# Reshaping a minibinder against a Ktedonobacterales monooxygenase

A mostly helical surface that mixes oily side chains with charged ones poses a chemical problem: a binder must cover the nonpolar parts without stranding the charges away from water. Such was the site on this target, an antibiotic biosynthesis monooxygenase from Ktedonobacterales. All structures and outcomes here were predicted by models, and none was tested experimentally.

Target sequence: MIIVVFKHRPRAGVNLQEYDQFIKDLYLLGKQIPGFLSVSEYSAENGDRVAIEHFATMQALEQWRAFPEHIRMIQLGWERFYGSYTAQVCTTVSSVSWSVDSPVVKEEKG

Starting binder: MFRYEPSEEGSERISVDEFTEALENAEEIKMLDENAWEIRDKEGKRYLLFFTEKHEFLIKELD

Computed backbone of the complex, before any changes:
Amino acid sequence: MIIVVFKHRPRAGVNLQEYDQFIKDLYLLGKQIPGFLSVSEYSAENGDRVAIEHFATMQALEQWRAFPEHIRMIQLGWERFYGSYTAQVCTTVSSVSWSVDSPVVKEEKG
Amino acid sequence: MFRYEPSEEGSERISVDEFTEALENAEEIKMLDENAWEIRDKEGKRYLLFFTEKHEFLIKELD
């Protein structure tokens, strides 16, 4: 499993509702990629945003990066929306899941 | 900062539409990094397609 940690920050003065819609539209495009498994979006107290993207394989990530509509969204982000961003591509070494509602521990290998 | 930072010498700035069309129409594509691809077109010509931290889309003919 491939995980991308996408940290991003809105451009100063941008309309945040439009920014949120831009990010939603970006990840709606991602759902068209076979092997784009999920994305979770988080906001930090300092104004930074973090998306945790899961891809089944490196090939799925490569397909996402070469996807024409994604590249057009990259340009749009540069023109109107991003103040800054970084992306870190990671592999899963190990994982465990727990929930108070389902206390059975679940281990996943990436 | 992208790990693959090609020289812009001999490159041409193109639109995002031209960039994505070149990728869509390529016979072979090799991803070099997050921002760079080597392609071969239908005529067998090779190109480097890349974008930069200056937000430019570039094409450079390879031999």

The binder's first helix lay against the target's Pro68, Ile71 and Arg72, while its strands reached Arg65 and Trp78. Below, residues numbered 65 or higher are the target's, and the rest are the binder's unless stated otherwise. Each variant was built on, and compared with, the best design so far, called the template.

## F51I and F57H

Following F51I and F57H, the complex was predicted to be less stable. Phe51, on strand 3, had packed against Trp78, and Phe57, on strand 4, against Ile71, Gln75 and Trp78. The variant could not be placed reliably, perhaps because smaller or more polar side chains covered this patch poorly.

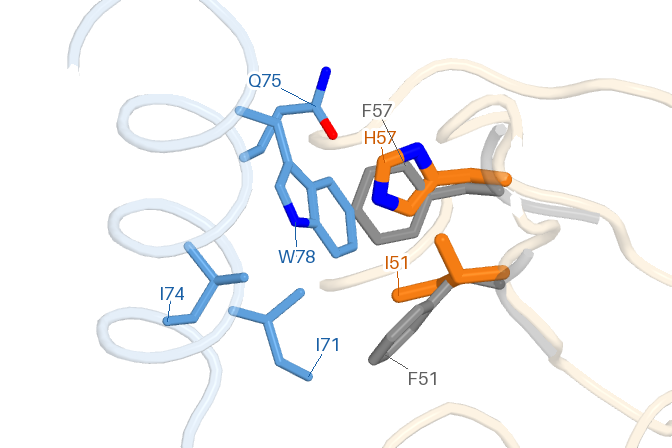
F51I and F57H near the target's Ile71 and Trp78, with old side chains gray, new ones orange and target residues blue. These views use one predicted model apiece and draw its polar contacts as dashes; the discussion ignores those that don't recur across predictions.

## T20L, M31Y and H55Y

The variant with T20L, M31Y and H55Y was expected to bind more weakly than the template. Thr20, in helix 1, had touched Pro68 and Ile71 and hydrogen-bonded to Arg72. Met31, on strand 1, had met the target's Glu62 and Arg65, and His55, on strand 4, Trp78. All three grew and no dependable pose emerged, which suggested crowding without locating it.

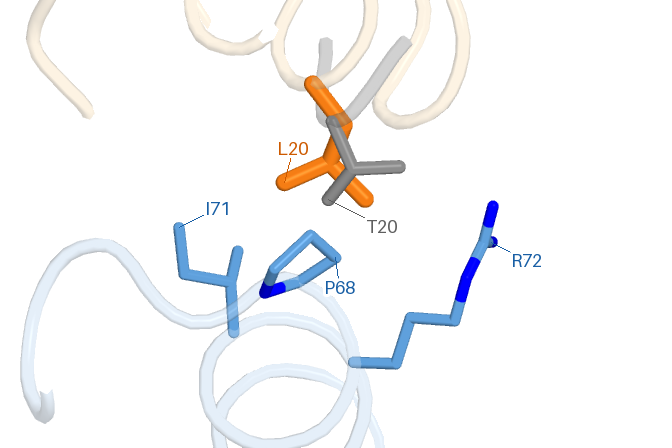
T20L beside the target's Pro68, Ile71 and Arg72.

## T20A

In the T20A variant, the binder's modelled hold on the target was much stronger. Alanine gave up threonine's hydrogen bond and its Ile71 contact, but rested against Pro68 and Arg72. Meanwhile Leu23 in helix 1 and Trp37 on strand 2 both reached Ile71. The small methyl group probably let the surfaces settle closer, outweighing the lost bond. This variant became the template.

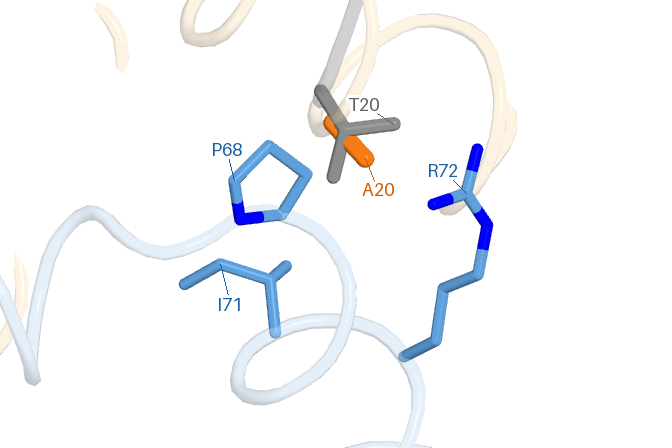
T20A beside the target's Pro68, Ile71 and Arg72.

## D17G, F19L and F57M

With D17G, F19L and F57M, predicted affinity fell sharply, and no trustworthy pose remained. Helix 1 lost Asp17, which had formed a salt bridge with Arg72, and the Phe19 ring, which had lain on Ile71. The ring at 57 went too. Any of these losses could have mattered, as could glycine's tendency to loosen helices.

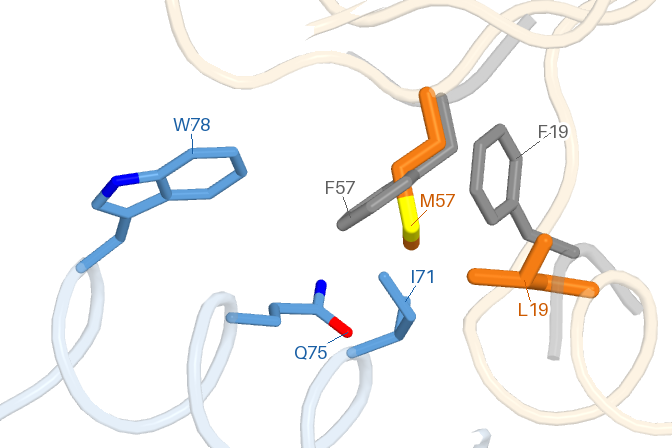
F19L and F57M overlaid on the template's pose, near the target's Ile71, Gln75 and Trp78.

## D17L

When D17L was made alone, predicted binding was far poorer, with no convincing placement on the target. Leucine suits a helix but cannot pair with a charge, so the result implied that the salt bridge to Arg72 was an important anchor.

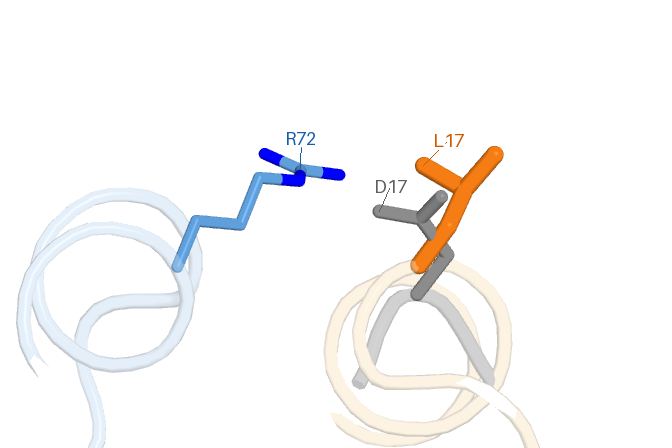
D17L beside the target's Arg72.

## E24Y

Following E24Y, the computed complex was much less stable. Tyrosine packed on Pro68 from helix 1 as glutamate had, but Ala20 lost Arg72 and Leu23 lost Ala66. The rigid ring may have nudged the helix out of its seat.

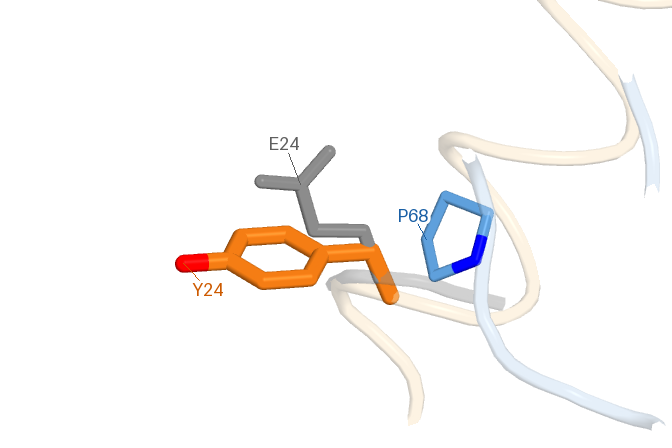
E24Y beside the target's Pro68.

## F51R and H55F

The variant with F51R and H55F was expected to bind far more weakly. Phe51 had covered Ile74 and Trp78, whereas arginine only grazed Ile74. Phe55 extended histidine's Trp78 contact to Ile74 and Gln75, yet Leu23, Trp37 and Phe57 all lost Ile71. Extra packing at one spot apparently could not repay those losses.

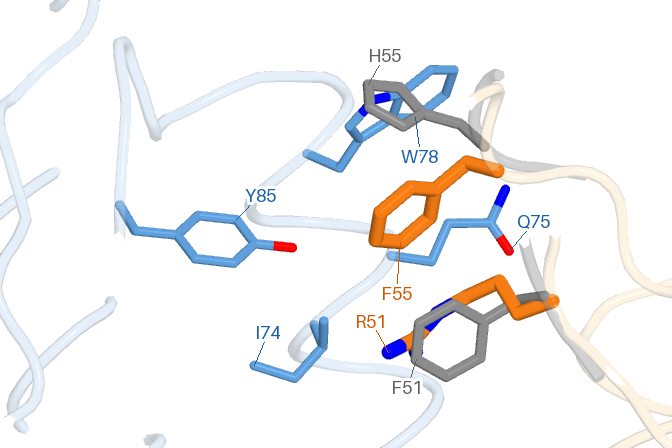
F51R and H55F near the target's Ile74, Gln75 and Trp78.

## V16T and F57I

In the variant with V16T and F57I, the predicted hold was much weaker and the pose uncertain. Val16, in helix 1, had packed against Ile71, Arg72 and Gln75. Threonine has a similar shape but puts a hydroxyl in that contact, while isoleucine lacks the broad face of Phe57. Either could have disrupted the cover over Ile71.

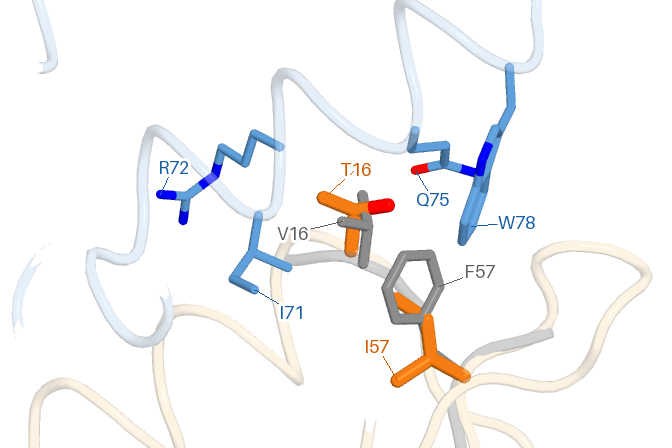
V16T and F57I overlaid on the template's pose, near the target's Ile71, Gln75 and Trp78.

## A20T, E24K and E34I

With A20T, E24K and E34I, modelled affinity fell. Thr20 regained its hydrogen bond to Arg72, but Val16, Leu23 and Trp37 lost Ile71, consistent with threonine propping the surfaces apart. Lys24 only brushed Pro68. In a loop, Ile34 traded glutamate's salt bridge with Arg65 for a backbone hydrogen bond. Their separate costs were unresolved.

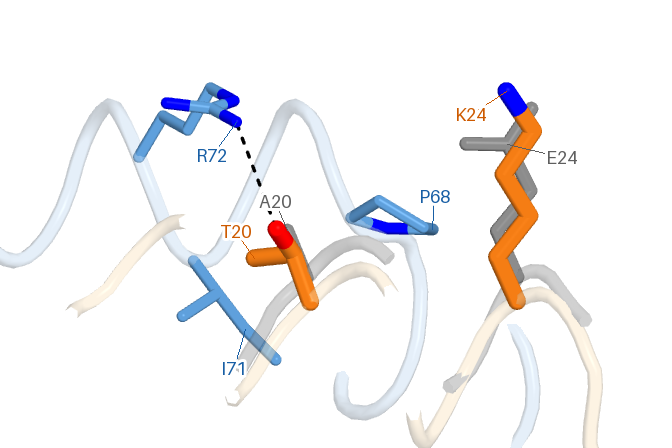
A20T and E24K near the target's Pro68, Ile71 and Arg72.

## F51W, F57W and L58M

When F51W, F57W and L58M were made, predicted binding was better. Trp57 kept phenylalanine's three partners, added Ile74 and hydrogen-bonded to Gln75, a plausible benefit of a larger ring bearing an NH. Trp51 kept Trp78 but left Ile74, and position 58, on strand 4, made no lasting contact before or after. Ala20 gained Ile71, while Val16 lost Arg72 and Glu34 lost its salt bridge. The three substitutions shared the credit and entered the template together.

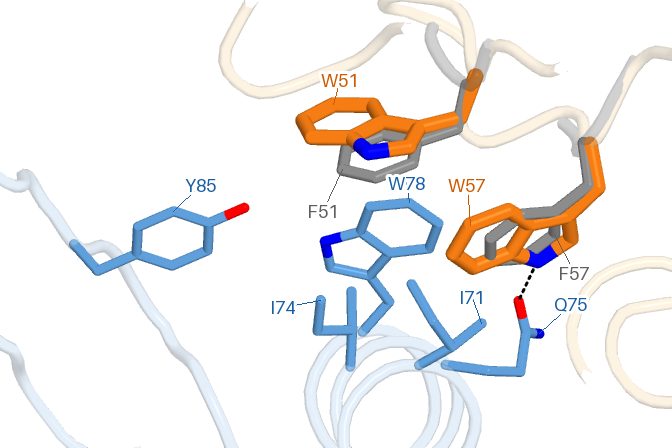
F51W and F57W near the target's Ile71, Ile74, Gln75 and Trp78.

## E21Q

Following E21Q, the computed complex was about equally stable. Glu21, in helix 1, had only skimmed Arg72, and glutamine made no persistent contact, although Glu34 regained its salt bridge. The charge at 21 seemed dispensable, and the template stayed unchanged.

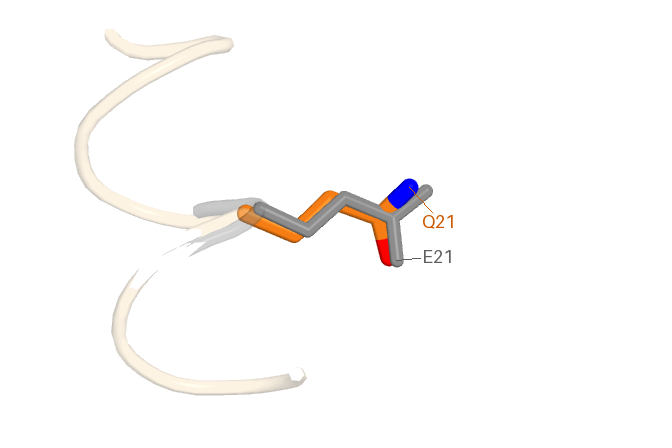
E21Q, with no target residue close enough to be drawn.

## E24R and M31N

The variant with E24R and M31N was expected to bind more strongly. Arg24 kept the Pro68 contact and formed a salt bridge with Glu69, despite lying near the like charge of Arg72. Asn31 still touched the target's Glu62 and replaced methionine's packing on Arg65 with a hydrogen bond. Both appeared to suit the charged rim, though neither was tested alone, and both joined the template.

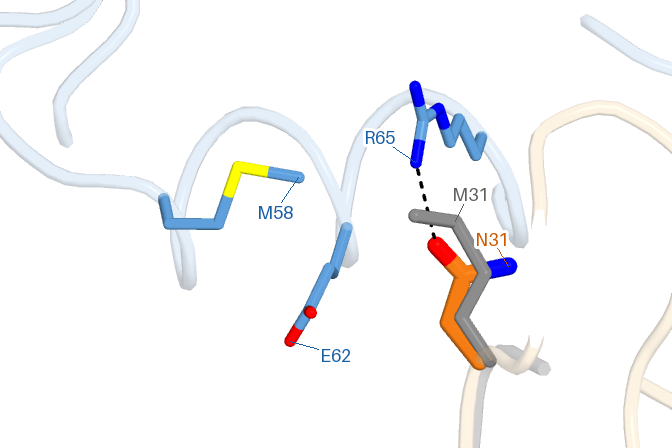
M31N near the target's Met58, Glu62 and Arg65.

## M1G, R24K and E34I

In the variant with M1G, R24K and E34I, the modelled hold was essentially unchanged. Gly1, at the N-terminus, lost methionine's contact with Tyr85, but His55 now packed against and hydrogen-bonded to that tyrosine. Lys24 kept Pro68 while shedding both the Glu69 bridge and the close approach to Arg72, and Ile34 had little contact with Arg65. Gains and losses may have cancelled, and the template was retained.

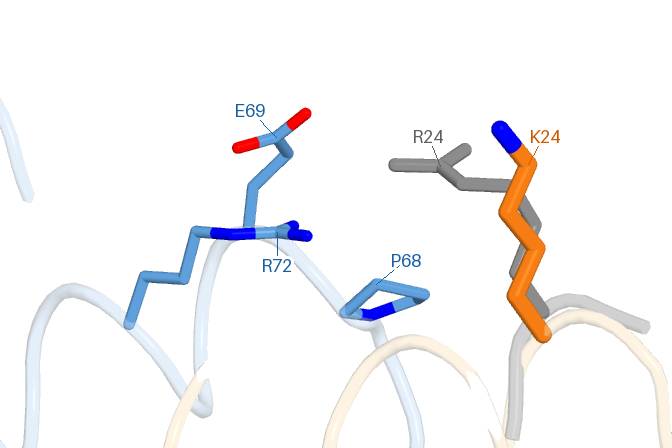
R24K near the target's Pro68, Glu69 and Arg72.

## D33V and H55Y

With D33V and H55Y, predicted affinity fell steeply. Valine, on strand 1, grazed Arg65 just as aspartate had, and tyrosine packed on Trp78 as histidine had. The contacts did not explain the drop.

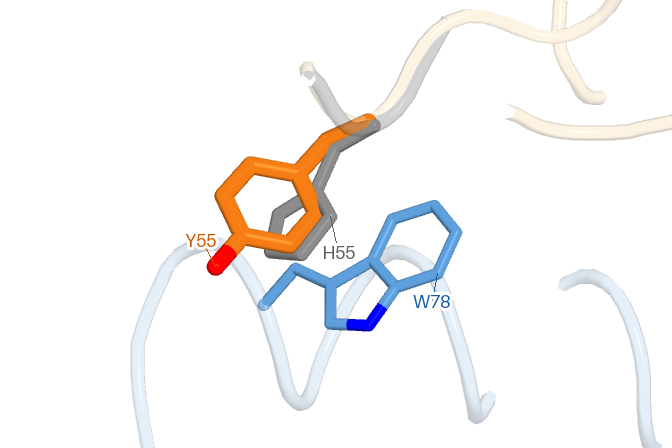
H55Y beside the target's Trp78.

## F19P, L23E and E34N

When F19P, L23E and E34N were made, predicted binding was far poorer, and no reliable pose was found. Proline removed a ring from Ile71 and probably distorted helix 1. Glutamate put a charge where Leu23 had met the nonpolar Ala66 and Ile71. Asparagine shortened the loop side chain that had lain against Arg65.

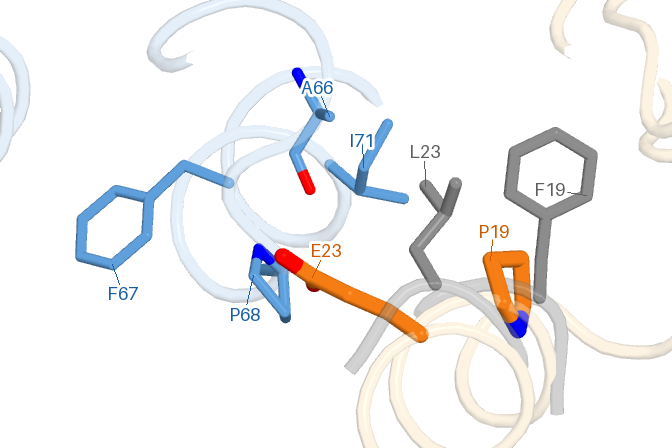
F19P and L23E overlaid on the template's pose, near the target's Ala66, Pro68 and Ile71.

## R24Y

Following R24Y, the computed complex was less stable. Tyrosine kept Pro68 but lost the Glu69 bridge, while Ala20 lost Arg72 and Ile29, on strand 1, lost Ala66. The resemblance to E24Y suggested that this position tolerated flexible, charged side chains better than a bulky ring.

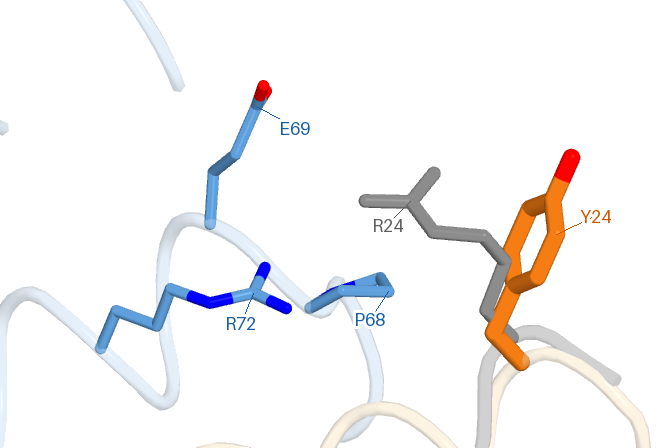
R24Y near the target's Pro68, Glu69 and Arg72.

## L23M and E34T

The variant with L23M and E34T was expected to bind on par with the template. Methionine preserved leucine's nonpolar contacts with Ala66 and Ile71, and Thr34 hydrogen-bonded to Arg65 where glutamate had packed against it. Val16 gained Arg72 and His55 gained Tyr85, but Ala20 and Trp37 lost Ile71. After this apparently even exchange, the template was kept.

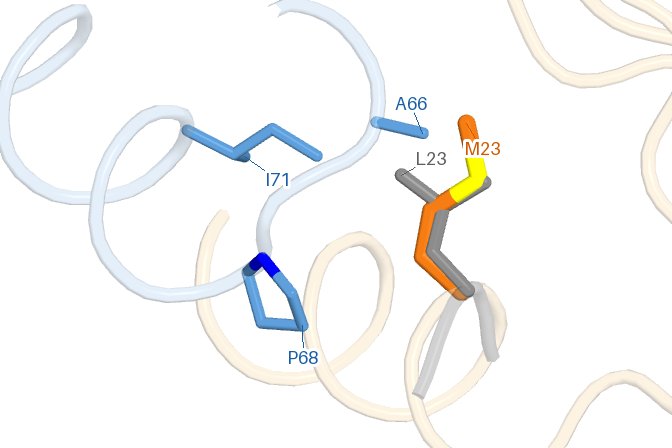
L23M near the target's Ala66, Pro68 and Ile71.

## W51M

In the W51M variant, the predicted hold was weaker. Methionine still touched Trp78, so the change in partners offered no explanation. A broad aromatic face presumably fitted the target's indole better than a thin, flexible chain.

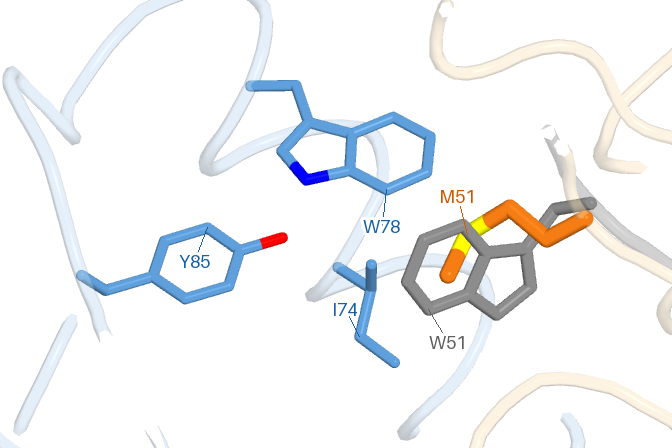
W51M near the target's Ile74, Trp78 and Tyr85.

## What this target wants from a binder

The best design carried T20A, E24R, M31N, F51W, F57W and L58M. It had a confidently modelled interface and was predicted to bind far better than the starting binder.

Final binder: MFRYEPSEEGSERISVDEFAEALRNAEEIKNLDENAWEIRDKEGKRYLLFWTEKHEWMIKELD

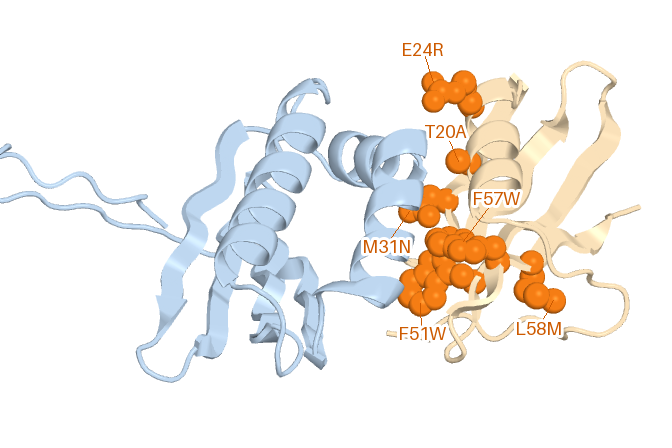
The final complex, with the target pale blue, the binder pale orange and side chains that differ from the start as orange spheres.

The predictions favored a nonpolar collar around the target's Ile71, built from Val16, Phe19, Leu23, Trp37 and Trp57, with a small alanine at 20. Beside Trp78 they favored aromatic rings at 51 and 57, with the tryptophan pair faring best. At the rim they favored Asp17 opposite Arg72 and, as a pair, Arg24 near Glu69 and Asn31 against Arg65. Positions 1, 21 and 34 appeared more forgiving.

The predictions argued against removing the charge at 17, enlarging 20, placing tyrosine at 24 or giving up the ring at 51. Variants that lost the ring at 19 or 57, put a charge at 23 or enlarged His55 also fared poorly, although those substitutions were only seen alongside others.